Side-chain changes in a minibinder against an ART-PolyVal-like domain

The target was an ART-PolyVal-like domain-containing protein from Bacteroidota.

Target sequence: MNTQISISDTVFYHGTNANFDNFDISMRGSNTEWSNTVHGFFFADKIENALLFGERIIKARLSLKNPIDLRLESIFSIQSQASTIWEILTGEILSNEEALYTLNEEIGLGELGELRDALDTEDANAILVEKGYDGILSSLGNEQIEYIVFSVNQIEQLAN

Starting binder sequence: RSPAERALFPIIWDALDFRRYIERSAGAGSITPEEAEAILREYYRLVEEQIREVLEADAEARR

In silico complex, binder last:
């Protein structure tokens, strides 16, 4: 089912220094020394945010139907994904309701770094895919959003 | 969560995200390592002041 949301009608931008014609799954995390996205391919909805990752800008439309929302407010408020986040962090499986409660009770200032780190691992990606997520919404700071897709078949590259 | 903790959450989370952003920019070659270090240093100075202000307000409220 094709969901009519602003994401499907938005042009996204990927900045890269790599010289390639098509996205390839082997490129996950491959075009920066500082890459920390083991999840796949990231895009910005504003060109200036993509330019920080490379001089070459690739325009695309994305098929992103079931993303997990990993922005701070969303992590601590969206019940439907809470069980998955708790499992990524601890390995424990709770219901969504209990996981949301427990995230809010147990994750304080001292745990924020560990939470951030756990979410950006290959193990986390495997769990997200198993649960049926097809990407991630994350923060780029300053109210900017990072859009991550897990598979190249989600990317419709546009002509420049 | 205490009022101070609630105020510090977004400050610290945003700092973790900003570092990821700047590190990716340097790794991509869009800024030099020296530029990245300068940007992060100035940003962390502002974060430290924000943290100090929150902690000072909390300490005053507990007197």
């Amino acid at each position: 089912m094709n969901t009519q949301i602003s994401i499907s009608d938005t042009v996204f931008y990927h900045g890269t220094n790599a010289n390639f014609d098509n996205f390839d799954i082997s490129m996950r995390g491959s075009n920066t020394e500082w890459s920390n996205t083991v999840h796949g391919f990231f895009f910005a909805d504003k060109i200036e945010n993509a330019l920080l990752f490379g001089e070459r800008i690739i325009k695309a439309r994305l098929s992103l139907k079931n993303p997990i929302d990993l922005r701070l407010e969303s992590i601590f408020s969206i019940q439907s994904q809470a069980s998955t986040i708790w499992e990524i962090l601890t390995g424990e499986i709770l219901s969504n309701e209990e996981a949301l409660y427990t995230l809010n009770e147990e994750i304080g200032l001292g745990e924020l770094g560990e939470l951030r780190d756990a979410l950006d691992t290959e193990d986390a990606n495997a769990i997200l895919v198993e649960k049926g997520y097809d990407g991630i919404l994350s923060s780029l700071g300053n109210e900017q959003i990072e859009y991550i897709v897990f598979s190249v078949n989600q990317i419709e590259q546009l002509a420049n | 969560r205490s009022p101070a903790e609630r105020a510090l959450f977004p400050i610290i989370w945003d700092a973790l995200d900003f570092r990821r952003y700047i590190e990716r920019s340097a790794g991509a070659g869009s800024i030099t390592p020296e530029e990245a270090e300068a940007i992060l240093r100035e940003y962390y100075r502002l974060v430290e002041e924000q943290i100090r202000e929150v902690l000072e307000a909390d300490a005053e409220a507990r007197r």

All structures and changes in binding described here came from computation, and none was measured.

1. The first step made three mutations in the starting binder: R1->L, R24->G and S25->V. R1 had hydrogen-bonded to target N104 and I107, R24 had touched target F53 and formed a salt bridge with E146, and S25 had bonded to the backbone of target L52. Predicted affinity was lower, so the starting design remained the template, the best design so far. L1 only grazed the target, and G24 and V25 made no lasting contact. The lost polar interactions probably mattered, although no single mutation could be blamed.

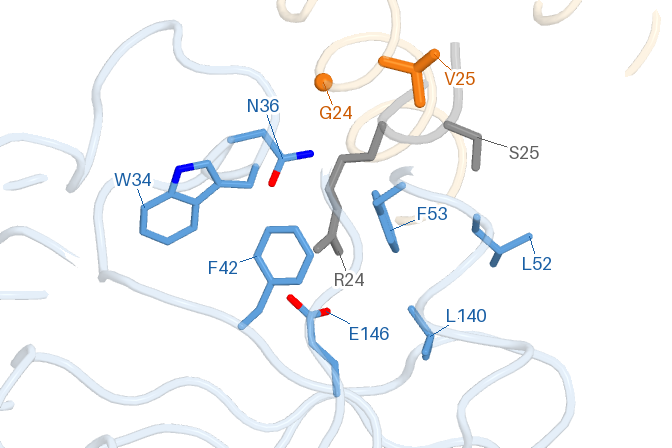
R24->G and S25->V near target L52, F53 and E146, with old side chains in gray, new ones in orange and target residues in blue. Here and below, any dashes link polar atoms that lie close in one sampled model; the discussion ignores those that don't recur across predictions.

2. R1->P alone replaced the N-terminal arginine that bonded to target N104 and I107. The mutation was computed to be about neutral, and the template stayed. Proline lay against target G108 without those hydrogen bonds, which suggested that they added little or that the new packing made up for them.

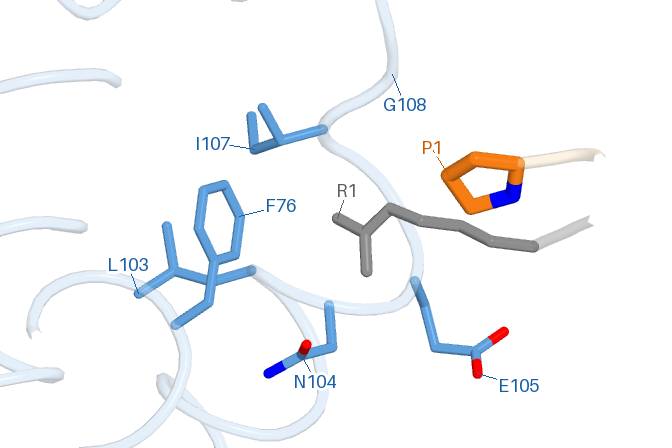
R1->P beside target N104, I107 and G108.

3. Y21->L changed a residue of the binder's first helix that had rested on target L52, F53 and L140. This variant was superior by the score and became the template. Leucine kept F53 and L140 while giving up L52. A smaller, wholly nonpolar side chain may have fitted this hydrophobic patch more comfortably than tyrosine's ring and hydroxyl.

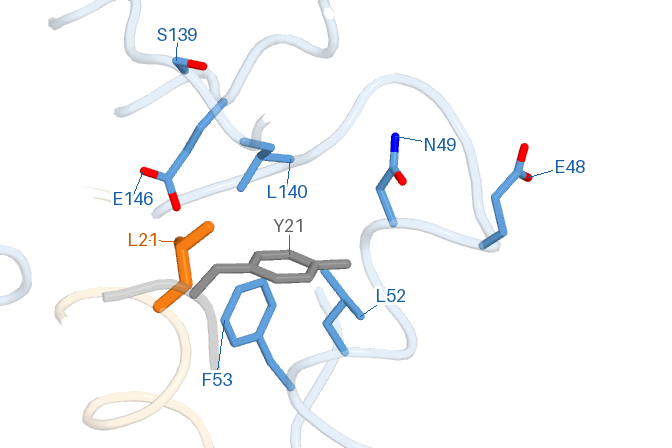
Y21->L among target L52, F53 and L140.

4. F9->G and L21->I were made together in the first helix. F9 had nestled among target L72, F76, G108, L109 and L112, while L21 had touched target F53 and L140. The pair was expected to hurt greatly and was dropped. G9 scarcely reached the surrounding leucines, and I21 kept only F53. Glycine removed a large nonpolar surface and is a poor helix former, making it a plausible cause, but isoleucine may have contributed.

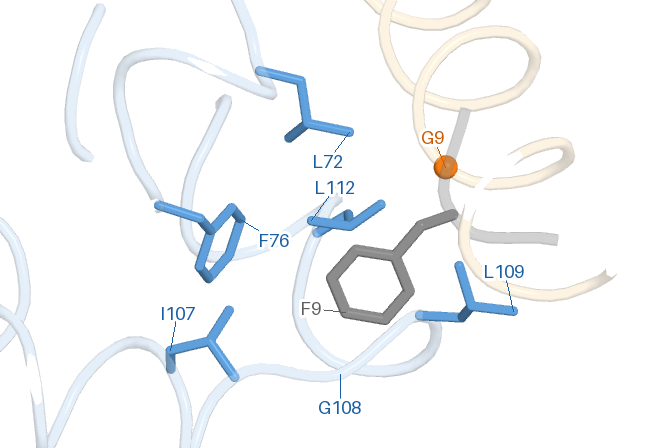
F9->G among target L72, F76, L109 and L112.

5. This step combined W13->L in the first helix with S30->Y in the following loop. W13 had contacted target L72, I75, L112, L115 and R116, and S30 had hydrogen-bonded to the target backbone at F53 and G54. Predicted affinity was far lower, leaving the template unchanged. The binder could not be placed reliably, so its new contacts were unknown. Either loss of the broad tryptophan ring or crowding by tyrosine could have been responsible.

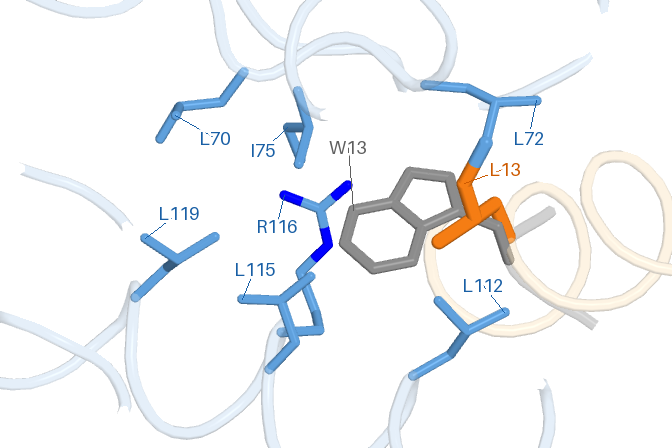
W13->L with target L72, I75, L112, L115 and R116.

6. F9->M was paired with A28->S. F9 had occupied the hydrophobic patch around target F76 and L109, whereas A28, at the end of the first helix, had only brushed target N17, N31 and F53. The combination was computed to be favorable, and both mutations were carried forward. The binder shifted: M9 kept the patch except for L72, S28 skimmed target S35 and N36, and binder W13 gained target L119 and a hydrogen bond to the L70 backbone. Flexible methionine may have let the helix settle differently, although its effect was not isolated.

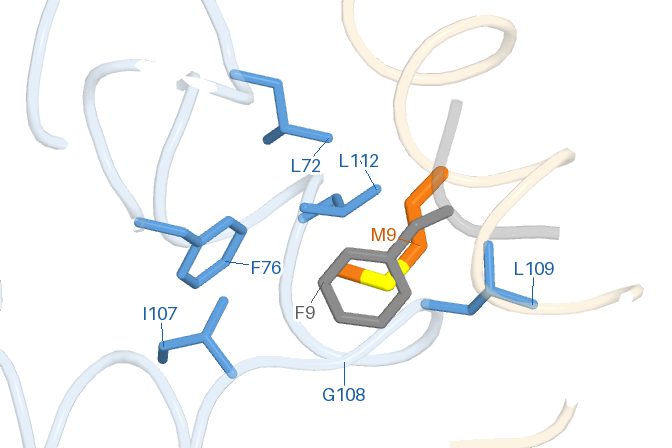
F9->M beside target L72, F76, L109 and L112.

7. Next came R24->E, S25->M and Y43->H. In the shifted template, R24 had lain against target N36, T37 and V38, and S25 had bonded to target N36. Y43, on the second helix, had made no consistent contact. Predicted affinity was higher, and all three entered the template. The binder moved again, placing M25 on target L52 and F53, and E24 on target F42 and F53 near the like-charged E146. H43 stayed out of the interface. Methionine's nonpolar packing was a plausible source of the gain, but the contributions could not be separated.

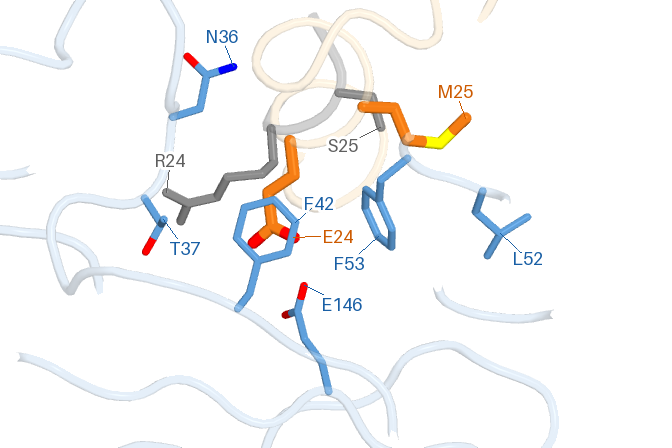
R24->E and S25->M near target F42, L52, F53 and E146, with the old binder laid onto the new pose.

8. R1->N, E5->M and R20->Y were introduced together. R1 had bonded to the target backbone at N104 and I107, and E5 had touched target L109. R20, though close to the positive target R116, had formed a salt bridge with E146 and bonded to the S139 backbone. By the score the variant was far inferior, and it was set aside. N1 hardly met N104, M5 retained L109, and Y20 contacted target R116 and D117 instead. Losing the arginine's polar links at position 20 may have been costly, since R1 had been replaceable in step 2.

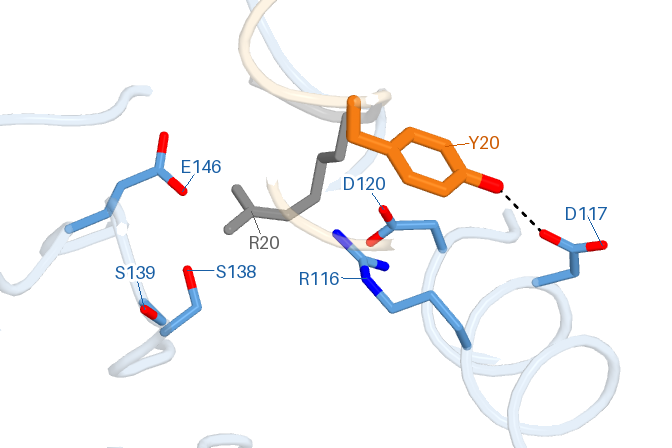
R20->Y near target R116, D117, S139 and E146.

9. S28->A removed a hydroxyl at the end of the first helix. Serine had touched target F53 and bonded to its backbone, while its own backbone bonded to target T16 and N17. Predicted affinity was essentially unchanged, and the template kept serine. Alanine preserved the N17 bond and the F53 packing, so the hydroxyl appeared dispensable.

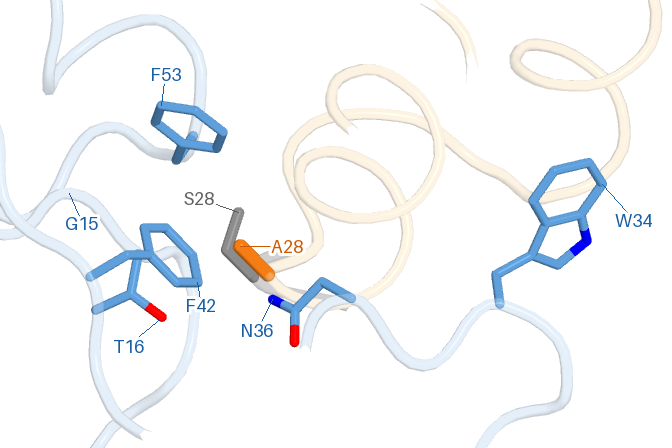
S28->A beside target T16, F42 and F53.

10. E5->P, M25->W and S28->Q altered both ends of the first helix. E5 had contacted target L109, M25 target L52 and F53, and S28 target T16, N17 and F53. The set was computed to be strongly unfavorable and was not kept. P5 only grazed L109, W25 retained methionine's partners, and Q28 added target H14 and F42. Binder R1 and S30 lost their bonds to the target backbone. Proline may have distorted the helix, or the larger side chains may have displaced their neighbours.

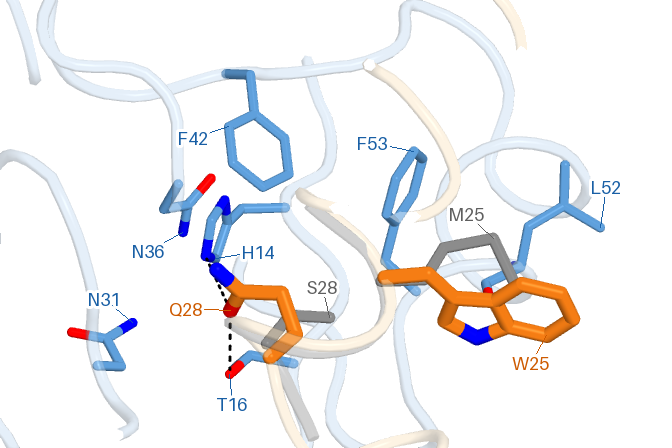
S28->Q and M25->W near target H14, T16, F42, L52 and F53.

11. D17->G removed a mid-helix side chain that had formed a salt bridge with target R116. It was expected neither to help nor to hurt, and aspartate stayed in the template. Glycine made only glancing contact with target R116 and L140, but the binder shifted, bringing its W13 to target L70 and L119 and its E5 to the backbone of target L109. These gains may have offset the lost salt bridge.

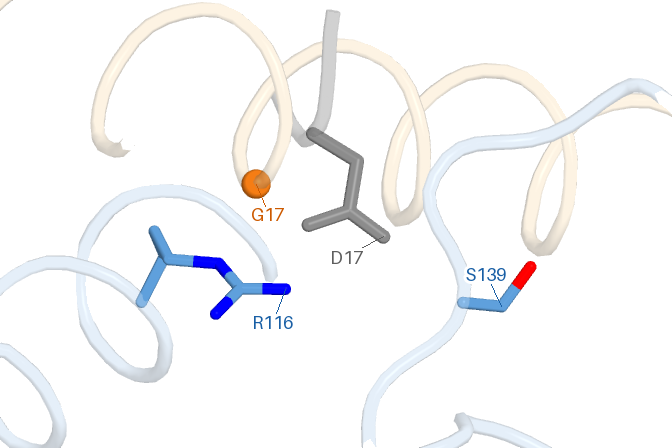
D17->G beside target R116 and S139.

12. S28->I put a branched, nonpolar residue where serine had engaged target T16, N17 and F53. The result was inferior by the score, and the template stood. Isoleucine touched only T16, and binder E24 also lost target F53. Because alanine had been tolerated here, added bulk was a likelier explanation than the missing hydroxyl.

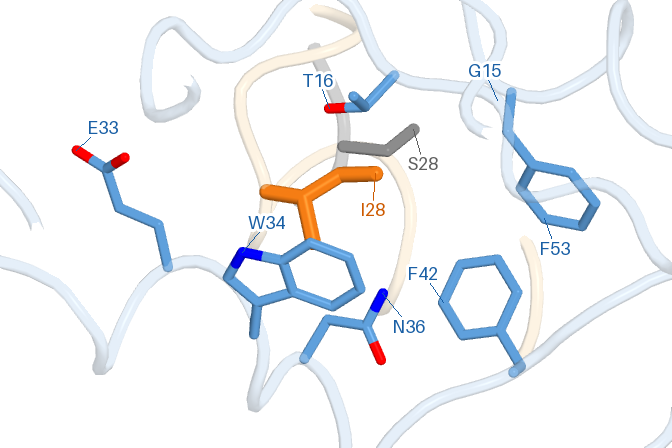
S28->I near target T16, F42 and F53.

13. E5->I was combined with G29->A. E5 had leaned on target L109, and the backbone of G29, in the loop, had bonded to target N17. These mutations were expected to hurt severely, and neither was retained. No dependable placement of the binder emerged, so contacts could not explain the result. Glycine permits backbone angles that strain alanine, and the loop may have needed them, but this was not tested separately.

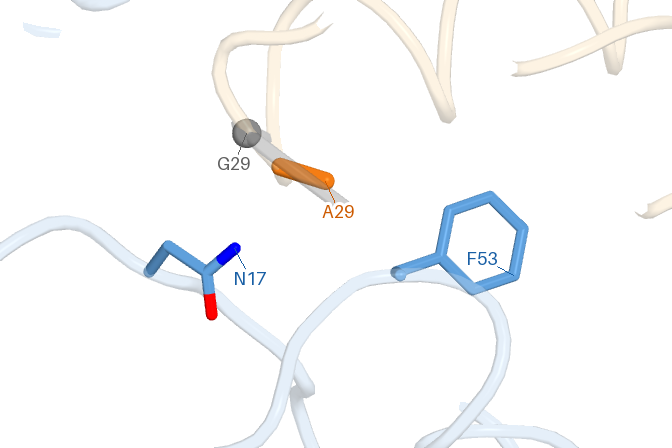
G29->A with target N17 and F53.

14. E24->R restored the starting residue where glutamate had rested on target F42 and F53, close to target E146. The mutation was computed to be favorable and joined the template. Arginine kept both aromatic contacts, added target L140 and formed a salt bridge with E146. Elsewhere, binder D17 gained target S139, while S28 and G29 lost their bonds to target N17. Replacing charge repulsion with attraction probably explained the gain, and suggested that glutamate had been carried along by its companion mutations in step 7.

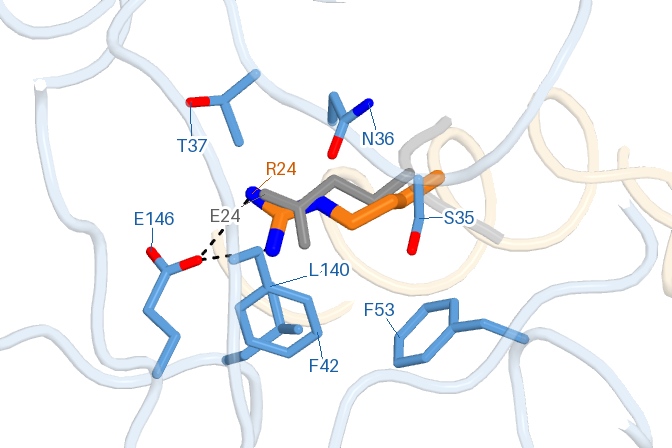
E24->R among target F42, F53, L140 and E146.

15. L21->M exchanged the leucine lying against target F53 and L140 for a longer, unbranched side chain. The two were about level by the score, so leucine remained. Methionine kept both partners and also reached target G141 and N142. The wider reach brought no clear predicted benefit, perhaps because leucine already covered the useful nonpolar surface.

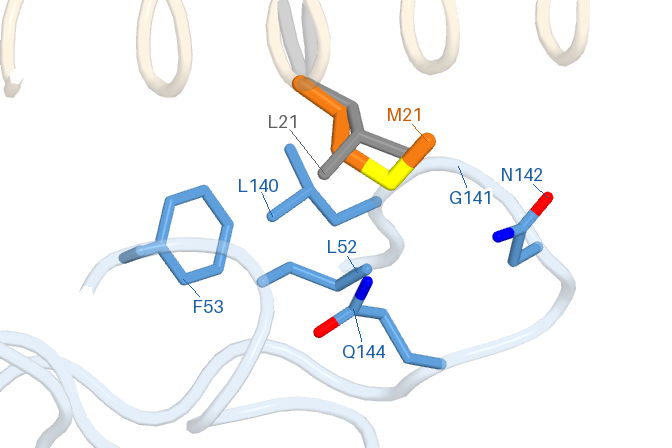
L21->M beside target F53, L140, G141 and N142.

16. W13->I changed only the tryptophan that had spanned target L72, I75, L112, L115 and R116. Predicted affinity was lower, and the template kept tryptophan. Isoleucine reached just L72, while binder M9 lost target L112 and binder P10 lost target L72. The smaller side chain apparently could not cover the same surface, consistent with the result for the leucine-containing pair in step 5.

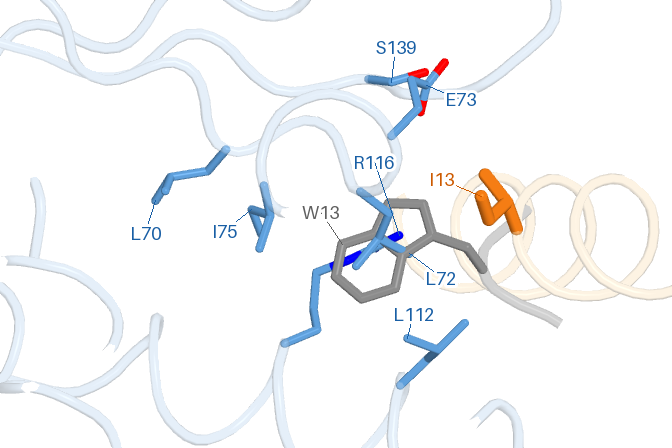
W13->I among target L72, I75, L112 and R116.

The best design overall was the template from step 14, which was far superior to the start by the score and had a confidently predicted interface. It carried F9->M, Y21->L, S25->M, A28->S and Y43->H.

Final binder sequence: RSPAERALMPIIWDALDFRRLIERMAGSGSITPEEAEAILREHYRLVEEQIREVLEADAEARR

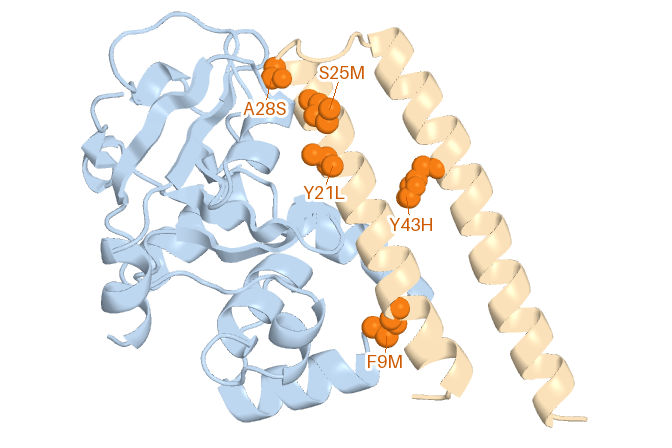
The whole final complex, with the target in pale blue, the binder in pale orange and side chains that differ from the start as orange spheres.

The predictions favored a binder whose first helix covered two hydrophobic patches on the target. At the patch around target L72, F76, L109 and L112, they favored tryptophan at binder position 13 and a sizeable nonpolar residue such as methionine at 9, with L8, P10, I12 and L16 alongside. At the patch formed by target L52, F53 and L140, leucine or methionine suited position 21 better than tyrosine. Methionine at 25 also appeared to fit there, although it was introduced only in combination.

Near target E146, the predictions favored arginine over glutamate at binder position 24 and, less certainly, keeping arginine at 20. Position 28 did best with a small residue, serine or alanine, while positions 1 and 17 each tolerated a substitution. The clearest things to avoid were isoleucine at 13 or 28 and a negative charge at 24. Glycine at 9, proline at 5 and replacement of the loop residues G29 or S30 were also suspect, but only on the evidence of combined mutations.